The nanobody covered a patch of strands and loops on a ChrR-like cupin domain-containing protein from Streptosporangiales. The patch included a proline- and glycine-containing loop near the target's N-terminus, a neighbouring stretch bearing arginines, and a segment near the C-terminus.

Target sequence: MITHMPRDLEWHPYTIPGSAPQVELARLRANRETGSFLALVRFPAGWARPGSGHYRCGEEFTVLEGELQVSGVTYRAGDAAWIPAGRERHDSRSDAGAMALAWFSGPAEWVPAPG

Starting nanobody, numbered sequentially along its chain: QLQLVESGGGLVQPGGSLRLSCEASGSISIPDAMAWYRQAPGKQRELVAWITSDGGTIYADSVKGRFTISRDNAKNTVYLQMNSLRPEDTAIYYCAAFRYDYFGSKEHWGKGTPVTVSS

Folding the sequences together gives this model.
């Protein structure tokens, strides 16, 4: 059970597939059997994943701070999204930076759309 | 334990070509994805090209039509063919490899190979 955010979370650089620059990621929970995980993600200003593609797993995220754009939609603090496995998205970015809570229902494998 | 060794960088004139190679060693299985990133002085590291084990690719807009990523899964090697090179392509080019697991993806980075495009 997670009831509050610990002050000594282990943050590490992490490359979201197909994107740059690296984000900072702190994992809150992971399941070895399903490959699912819950994490805090800190997007630096200028982060982007250009182009189209999908994850093989589902993703749910809530923006906690800043702004995140996905497929032309801007998510601000308090906004949330659920993107089912296989659902195509395009042009993810965070121009000013963001922090989000993200849950992935399995390993976060990115499949780029054919060019 | 996965190790990445880049080669093929160097000095080249504008309009020239280079072919970068990166061999992955120290693992039984091939990486799920491999990529080339680059970092110029004073700039953030940026994606150049990405390739999946199935051959799916991503290119940065600045290199489309000039650069080609390819991989040889039997040799665990990724290549970057760089044609029509420009001075703004000057950077350290880093090879990266990714395996997807229950923590998202594990990533490994090479030490980089410098590319300078200058008259």
């Amino acid at each position: 059970m997670i009831t509050h955010m610990p002050r000594d979370l282990e943050w590490h650089p992490y490359t979201i597939p197909g994107s740059a620059p690296q984000v900072e990621l702190a994992r809150l929970r992971a399941n070895r059997e399903t490959g699912s995980f819950l994490a805090l993600v800190r997007f630096p200003a200028g982060w982007a994943r250009p182009g189209s593609g999908h994850y093989r797993c589902g993703e749910e995220f809530t923006v906690l701070e800043g702004e995140l754009q996905v497929s032309g939609v801007t998510y601000r603090a308090g906004d949330a999204a659920w993107i089912p496995a296989g659902r195509e998205r395009h042009d993810s970015r965070s121009d000013a930076g963001a922090m989000a809570l993200a849950w992935f229902s399995g390993p976060a494998e990115w499949v780029p759309a054919p060019g | 334990q996965l190790q990445l060794v880049e080669s093929g960088g160097g000095l080249v004139q504008p309009g020239g070509s280079l072919r970068l190679s990166c061999e992955a060693s120290g693992s039984i299985s091939i990486p799920d994805a491999m990529a080339w990133y680059r970092q110029a002085p004073g700039k953030q590291r940026e994606l150049v090209a990405w390739i999946t084990s199935d051959g799916g690719t991503i290119y940065a807009d600045s290199v489309k039509g000039r650069f080609t990523i390819s991989r040889d899964n039997a040799k665990n090697t990724v290549y970057l063919q760089m044609n029509s090179l420009r001075p703004e392509d000057t950077a350290i080019y880093y090879c990266a490899a990714f395996r997807y697991d229950y923590f998202g993806s594990k990533e490994h980075w090479g030490k980089g190979t410098p590319v300078t495009v200058s008259s």

All structures were predicted, and every outcome was computed from those modelled interfaces, with nothing measured.

At the start, the binder's framework residues Tyr37 and Leu47, with Trp50 of CDR2, met the target loop from Pro17 to Ala20. Thr52 and Ile58 of CDR2 rested against target Pro112, while CDR3 spread from target Tyr14 and Thr15 across to Arg32 and Glu109. Each trial mutated the parent sequence, meaning the best design up to that point.

## Trial 1: G104V

G104V left predicted affinity about the same, and the parent sequence was kept. Gly104 in CDR3 had grazed target Tyr14, Phe37 and Ala108, whereas valine found no steady partner. Binder Phe103 also lost its hold on target Arg27, and binder Ser105 its backbone hydrogen bond to target Tyr14. The contacts did not explain why these losses cost so little.

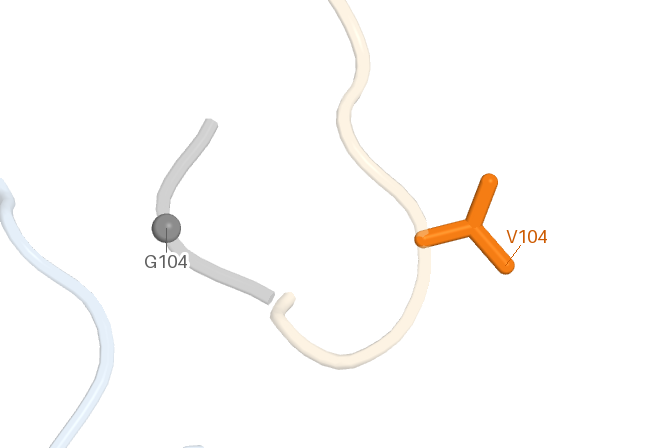
G104V, with the old binder overlaid on the new pose, the old side chain gray and the new one orange; target residues, blue in close-ups, are too distant to appear here. The close-ups each come from a single predicted structure, whose polar contacts are dashed; a bond that most other predictions lack is treated as absent in the text.

## Trial 2: E107L

With E107L, the binder was predicted to bind far more weakly. Glu107 in CDR3 had lain against target Tyr14 and Thr15, hydrogen bonding to Gln22 and to both the backbone and side chain of Thr15. A leucine side chain cannot form such bonds. The binder adopted a different pose, with Leu107 only brushing target Thr62 and Gly78, which suggested that the polar network had helped set its orientation.

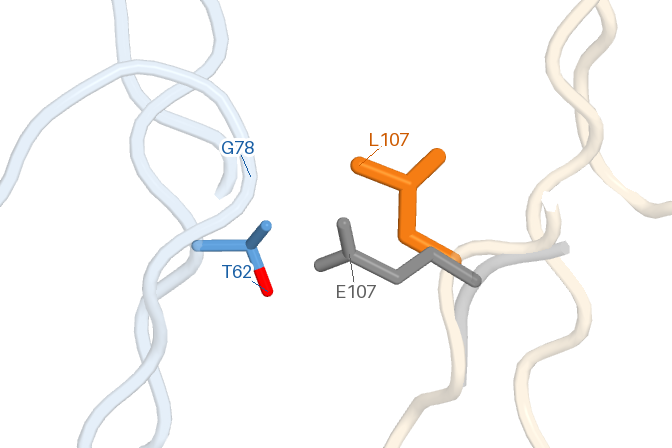
E107L beside target Thr62 and Gly78, with the old binder overlaid on the new pose.

## Trial 3: D54N

D54N gave higher predicted affinity and entered the parent sequence. This CDR2 position made only glancing contact with target Arg56 before and after, and removing a negative charge near an arginine offered no obvious local benefit. Elsewhere, binder Ser105 gained a side-chain hydrogen bond to target Tyr14, so the effect may have been indirect.

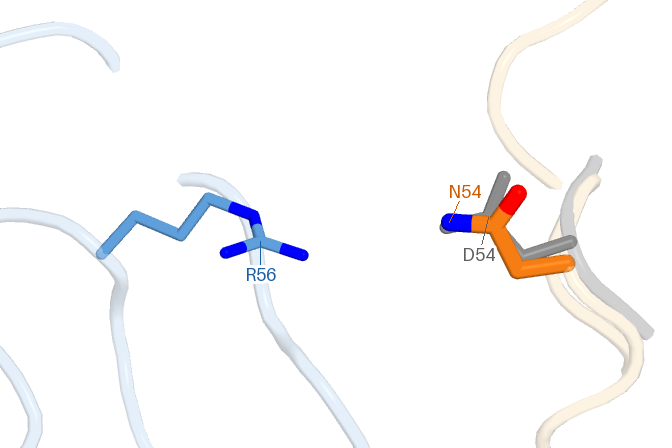
D54N beside target Arg56.

## Trial 4: S105T

The S105T variant was about as likely to bind as its parent, by the model, and was not adopted. Threonine preserved the backbone and side-chain hydrogen bonds from this CDR3 position to target Tyr14. Larger by a methyl group, it also pressed against that tyrosine, but the added contact brought no clear advantage.

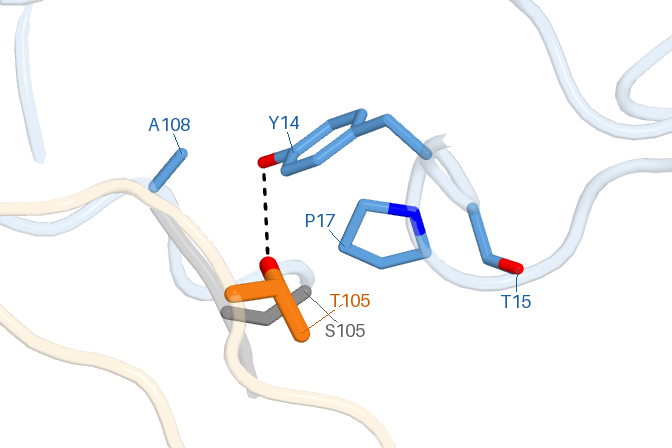
S105T with target Tyr14, Thr15, Pro17 and Ala108.

## Trial 5: D101E

Predicted affinity was lower with D101E. Aspartate and glutamate at this CDR3 position both only skimmed target Pro107, so the contacts left the loss unexplained. Since the charge was unchanged, the longer side chain may have suited the shape of the loop less well.

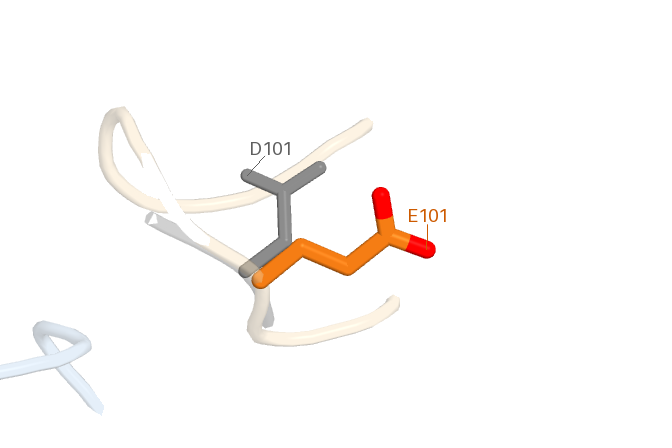
D101E, with no target residue near enough to be drawn.

## Trial 6: S53K/K106T

S53K/K106T made the nanobody far less likely to bind, by the model. Neither Ser53 in CDR2 nor Lys106 in CDR3 had touched the target consistently, yet the variant could not be placed on it reliably. No direct contact accounted for the loss, and this trial alone could not assign it to either mutation.

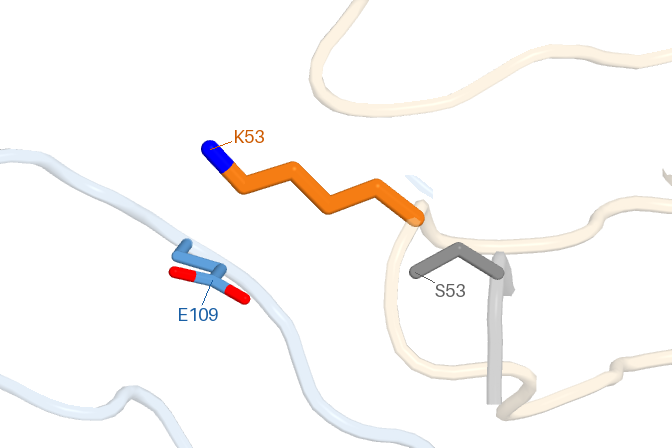
S53K with target Glu109.

## Trial 7: E107L

E107L, now made in the parent sequence carrying Asn54, again gave much lower predicted affinity. Binder Glu107 had still been hydrogen bonded to target Thr15 and Gln22, and this time no dependable pose emerged with leucine. The repeat supported the view that this polar site needed a hydrogen-bonding partner.

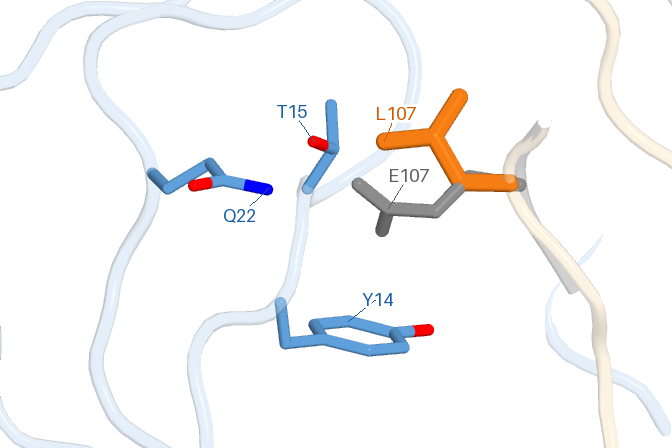
E107L overlaid on the parent's pose, with target Tyr14, Thr15 and Gln22.

## Trial 8: Y102E

The Y102E variant was predicted to bind much more weakly. Tyr102 in CDR3 had rested against target Arg32 and Gly35, and with glutamate the binder's placement became uncertain. An acid near an arginine can look attractive, but a ring offers a broad surface to lie against both arginine and the exposed backbone of glycine. That packing probably mattered more than charge pairing.

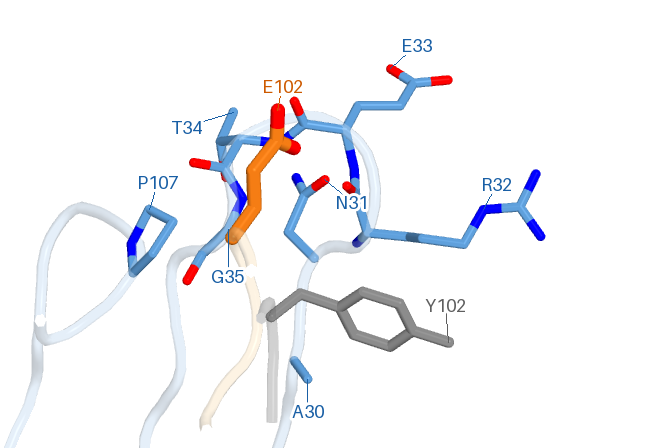
Y102E overlaid on the parent's pose, with target Ala30 through Gly35 and Pro107.

## Trial 9: A33D/S105T

With A33D/S105T, the binder was predicted to bind more tightly, and both mutations joined the parent sequence. In CDR1, Ala33 had lacked a steady contact, while Asp33 just reached target Trp110. Binder Thr105 leaned against target Tyr14 in place of the hydrogen bonds that serine had made.

S105T alone had changed little in the same parent, which pointed to A33D, either by itself or in concert with threonine. Its faint contact did not establish a mechanism.

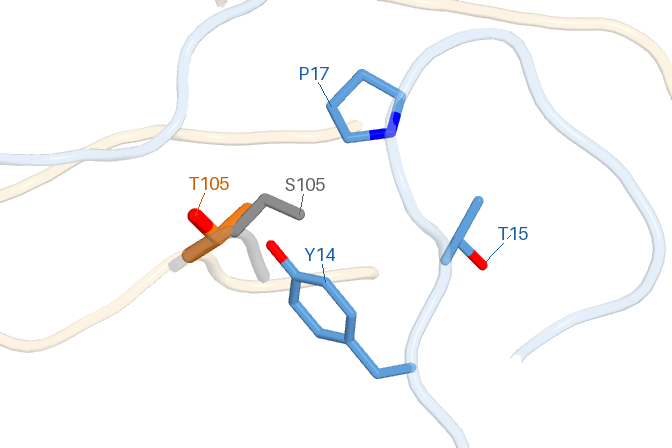
S105T with target Tyr14, Thr15 and Pro17.

## Trial 10: F103Q/E107Q

F103Q/E107Q lowered predicted affinity sharply. In the parent's CDR3, Phe103 had lain against target Arg32, and Glu107 had engaged target Tyr14, Thr15 and Gln22. The variant had no trustworthy pose. Glutamine removed an aromatic ring at one position and a negative charge at the other, where it also turned a hydrogen-bond acceptor into a donor. Either mutation, or both, could have been responsible.

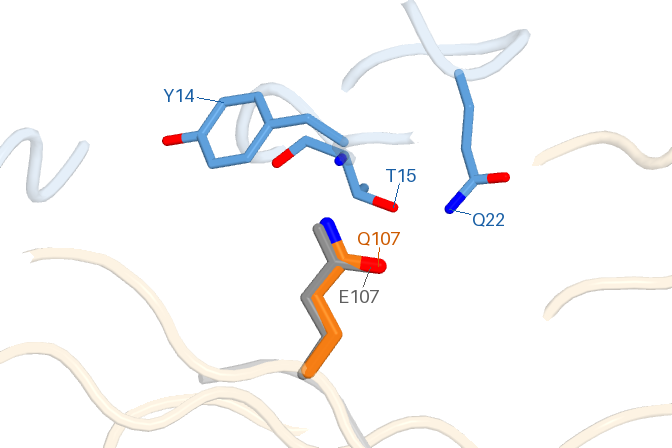
E107Q overlaid on the parent's pose, with target Tyr14, Thr15 and Gln22.

## Trial 11: N54Y

By the model, N54Y made binding much less likely. Binder Asn54 had only grazed target Arg56, but with tyrosine the complex could no longer be predicted with confidence. Aspartate and asparagine, which are similar in size, had both allowed a pose, so the bulky ring may have been hard to accommodate in this part of CDR2.

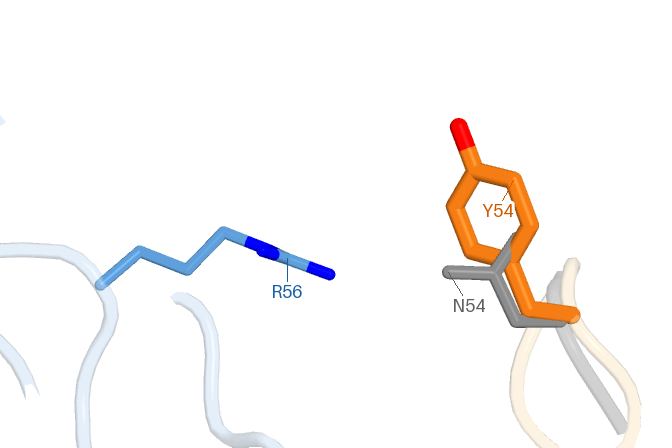
N54Y overlaid on the parent's pose, with target Arg56.

## Trial 12: Y100A

Predicted affinity was far lower after Y100A. Tyr100 in CDR3 had bridged two parts of the target, touching Pro17 on one side and Ala108 and Glu109 on the other. Alanine's methyl group was presumably too small to span them, and the variant found no convincing position on the target.

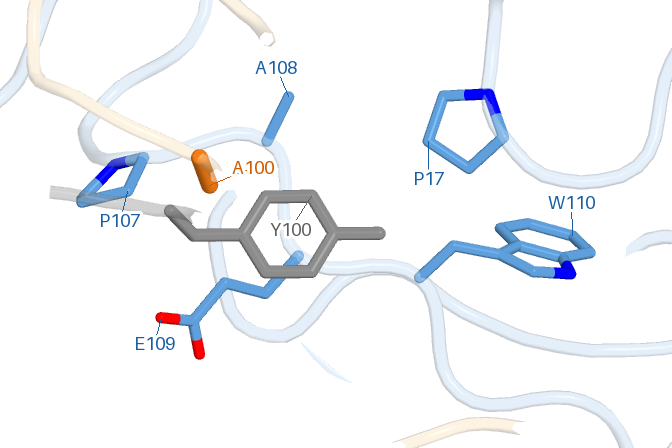
Y100A with target Pro17 and Pro107 through Trp110.

## Trial 13: I58P

I58P produced a binder predicted to bind far more weakly. Both isoleucine and proline at this CDR2 position sat against target Pro112, so the loss was not explained by a missing partner. Proline restricts the backbone and lacks an amide hydrogen, and it may have disturbed the local structure or fitted less closely.

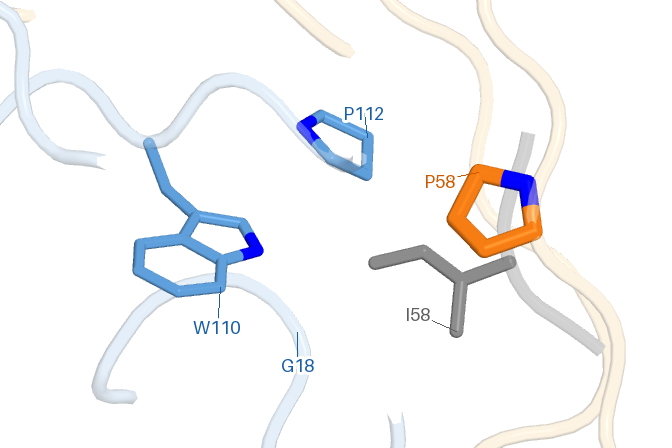
I58P with target Gly18, Trp110 and Pro112.

## Trial 14: S53K

S53K on its own raised predicted affinity and was carried into the parent sequence. Neither serine nor lysine contacted the target steadily, and binder Glu107 lost its packing against target Tyr14, so the contacts gave no reason for the gain. The result cast suspicion on K106T in trial 6, although the parent sequence had changed in between.

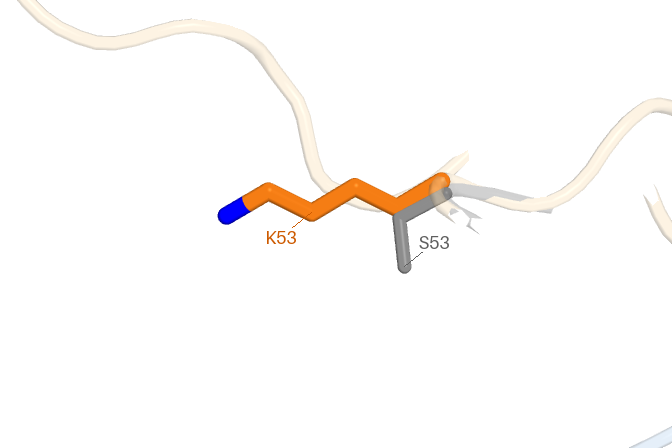
S53K, with no target residue near enough to be drawn.

## Trial 15: I58V/Y102F

The I58V/Y102F variant was much less likely to bind, by the model. Binder Val58 still met target Pro112. Binder Phe102 kept target Arg32 and Gly35 and added Glu33, Thr34 and Pro107, while binder Glu107 regained its packing against target Tyr14. These broader contacts did not account for the decline. The methyl group lost at position 58 or the hydroxyl lost at 102 may have mattered, but neither mutation was tested alone.

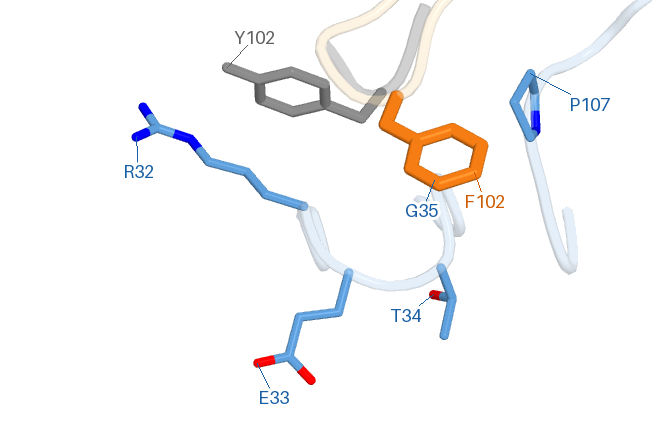
Y102F with target Arg32 through Gly35 and Pro107.

## Trial 16: D101R/G104D

D101R/G104D lowered predicted affinity. Binder Arg101 brushed target Pro107, as aspartate had. Binder Asp104 formed a salt bridge with target Arg27, which glycine had scarcely reached, and binder Phe103 and Glu107 gained packing against target Ala30 and Tyr14, respectively. Reversing the charge at 101 or losing glycine's flexibility at 104 may have outweighed these additions, but the two effects could not be separated.

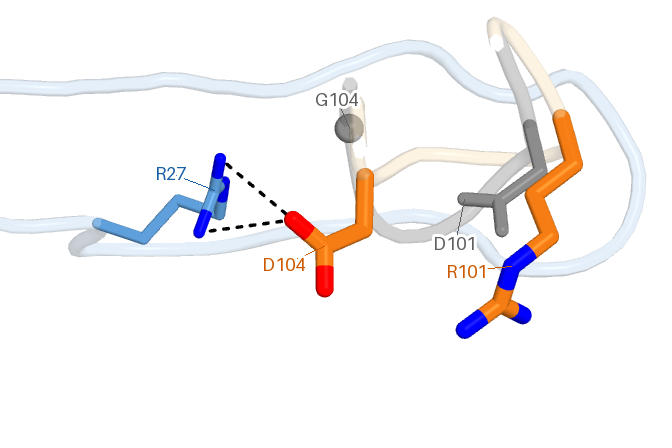
D101R/G104D with target Arg27.

## The resulting design

The best design carried A33D/S53K/D54N/S105T. It was predicted to bind far more tightly than the starting nanobody, and its interface was modelled with confidence.

Final sequence: QLQLVESGGGLVQPGGSLRLSCEASGSISIPDDMAWYRQAPGKQRELVAWITKNGGTIYADSVKGRFTISRDNAKNTVYLQMNSLRPEDTAIYYCAAFRYDYFGTKEHWGKGTPVTVSS

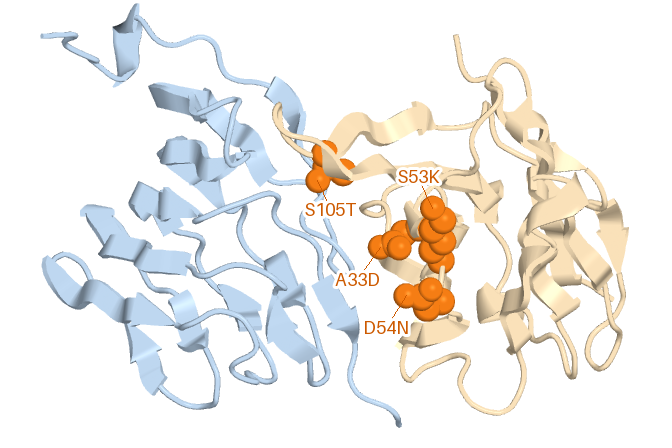
The final complex, with the target pale blue, the binder pale orange and the side chains that differ from the start as orange spheres.

## What this target wanted from a binder

The predictions favored a CDR3 combining a polar anchor with aromatic packing: Glu107 hydrogen bonded to target Thr15 and Gln22, Tyr100 spanning target Pro17, Ala108 and Glu109, and Tyr102 against target Arg32 and Gly35. Binder Phe103 also met target Arg27 and Arg32, though it was never mutated alone. A small hydroxyl-bearing residue at binder position 105 suited target Tyr14, and isoleucine at 58 suited target Pro112. Binder Tyr37, Leu47, Trp50, Thr52 and Phe98 completed the interface but went untested.

Predicted gains came from the margins, with binder Asn54, Lys53 and, alongside Thr105, Asp33. The predictions disfavored leucine at binder position 107, loss of the ring at 100 or 102, proline at 58, tyrosine at 54 and glutamate at 101, as well as the seemingly conservative pair I58V/Y102F. On the whole, they favored preserving the central contacts and adjusting polar residues around them, and an added contact, even a salt bridge, did not guarantee higher predicted affinity.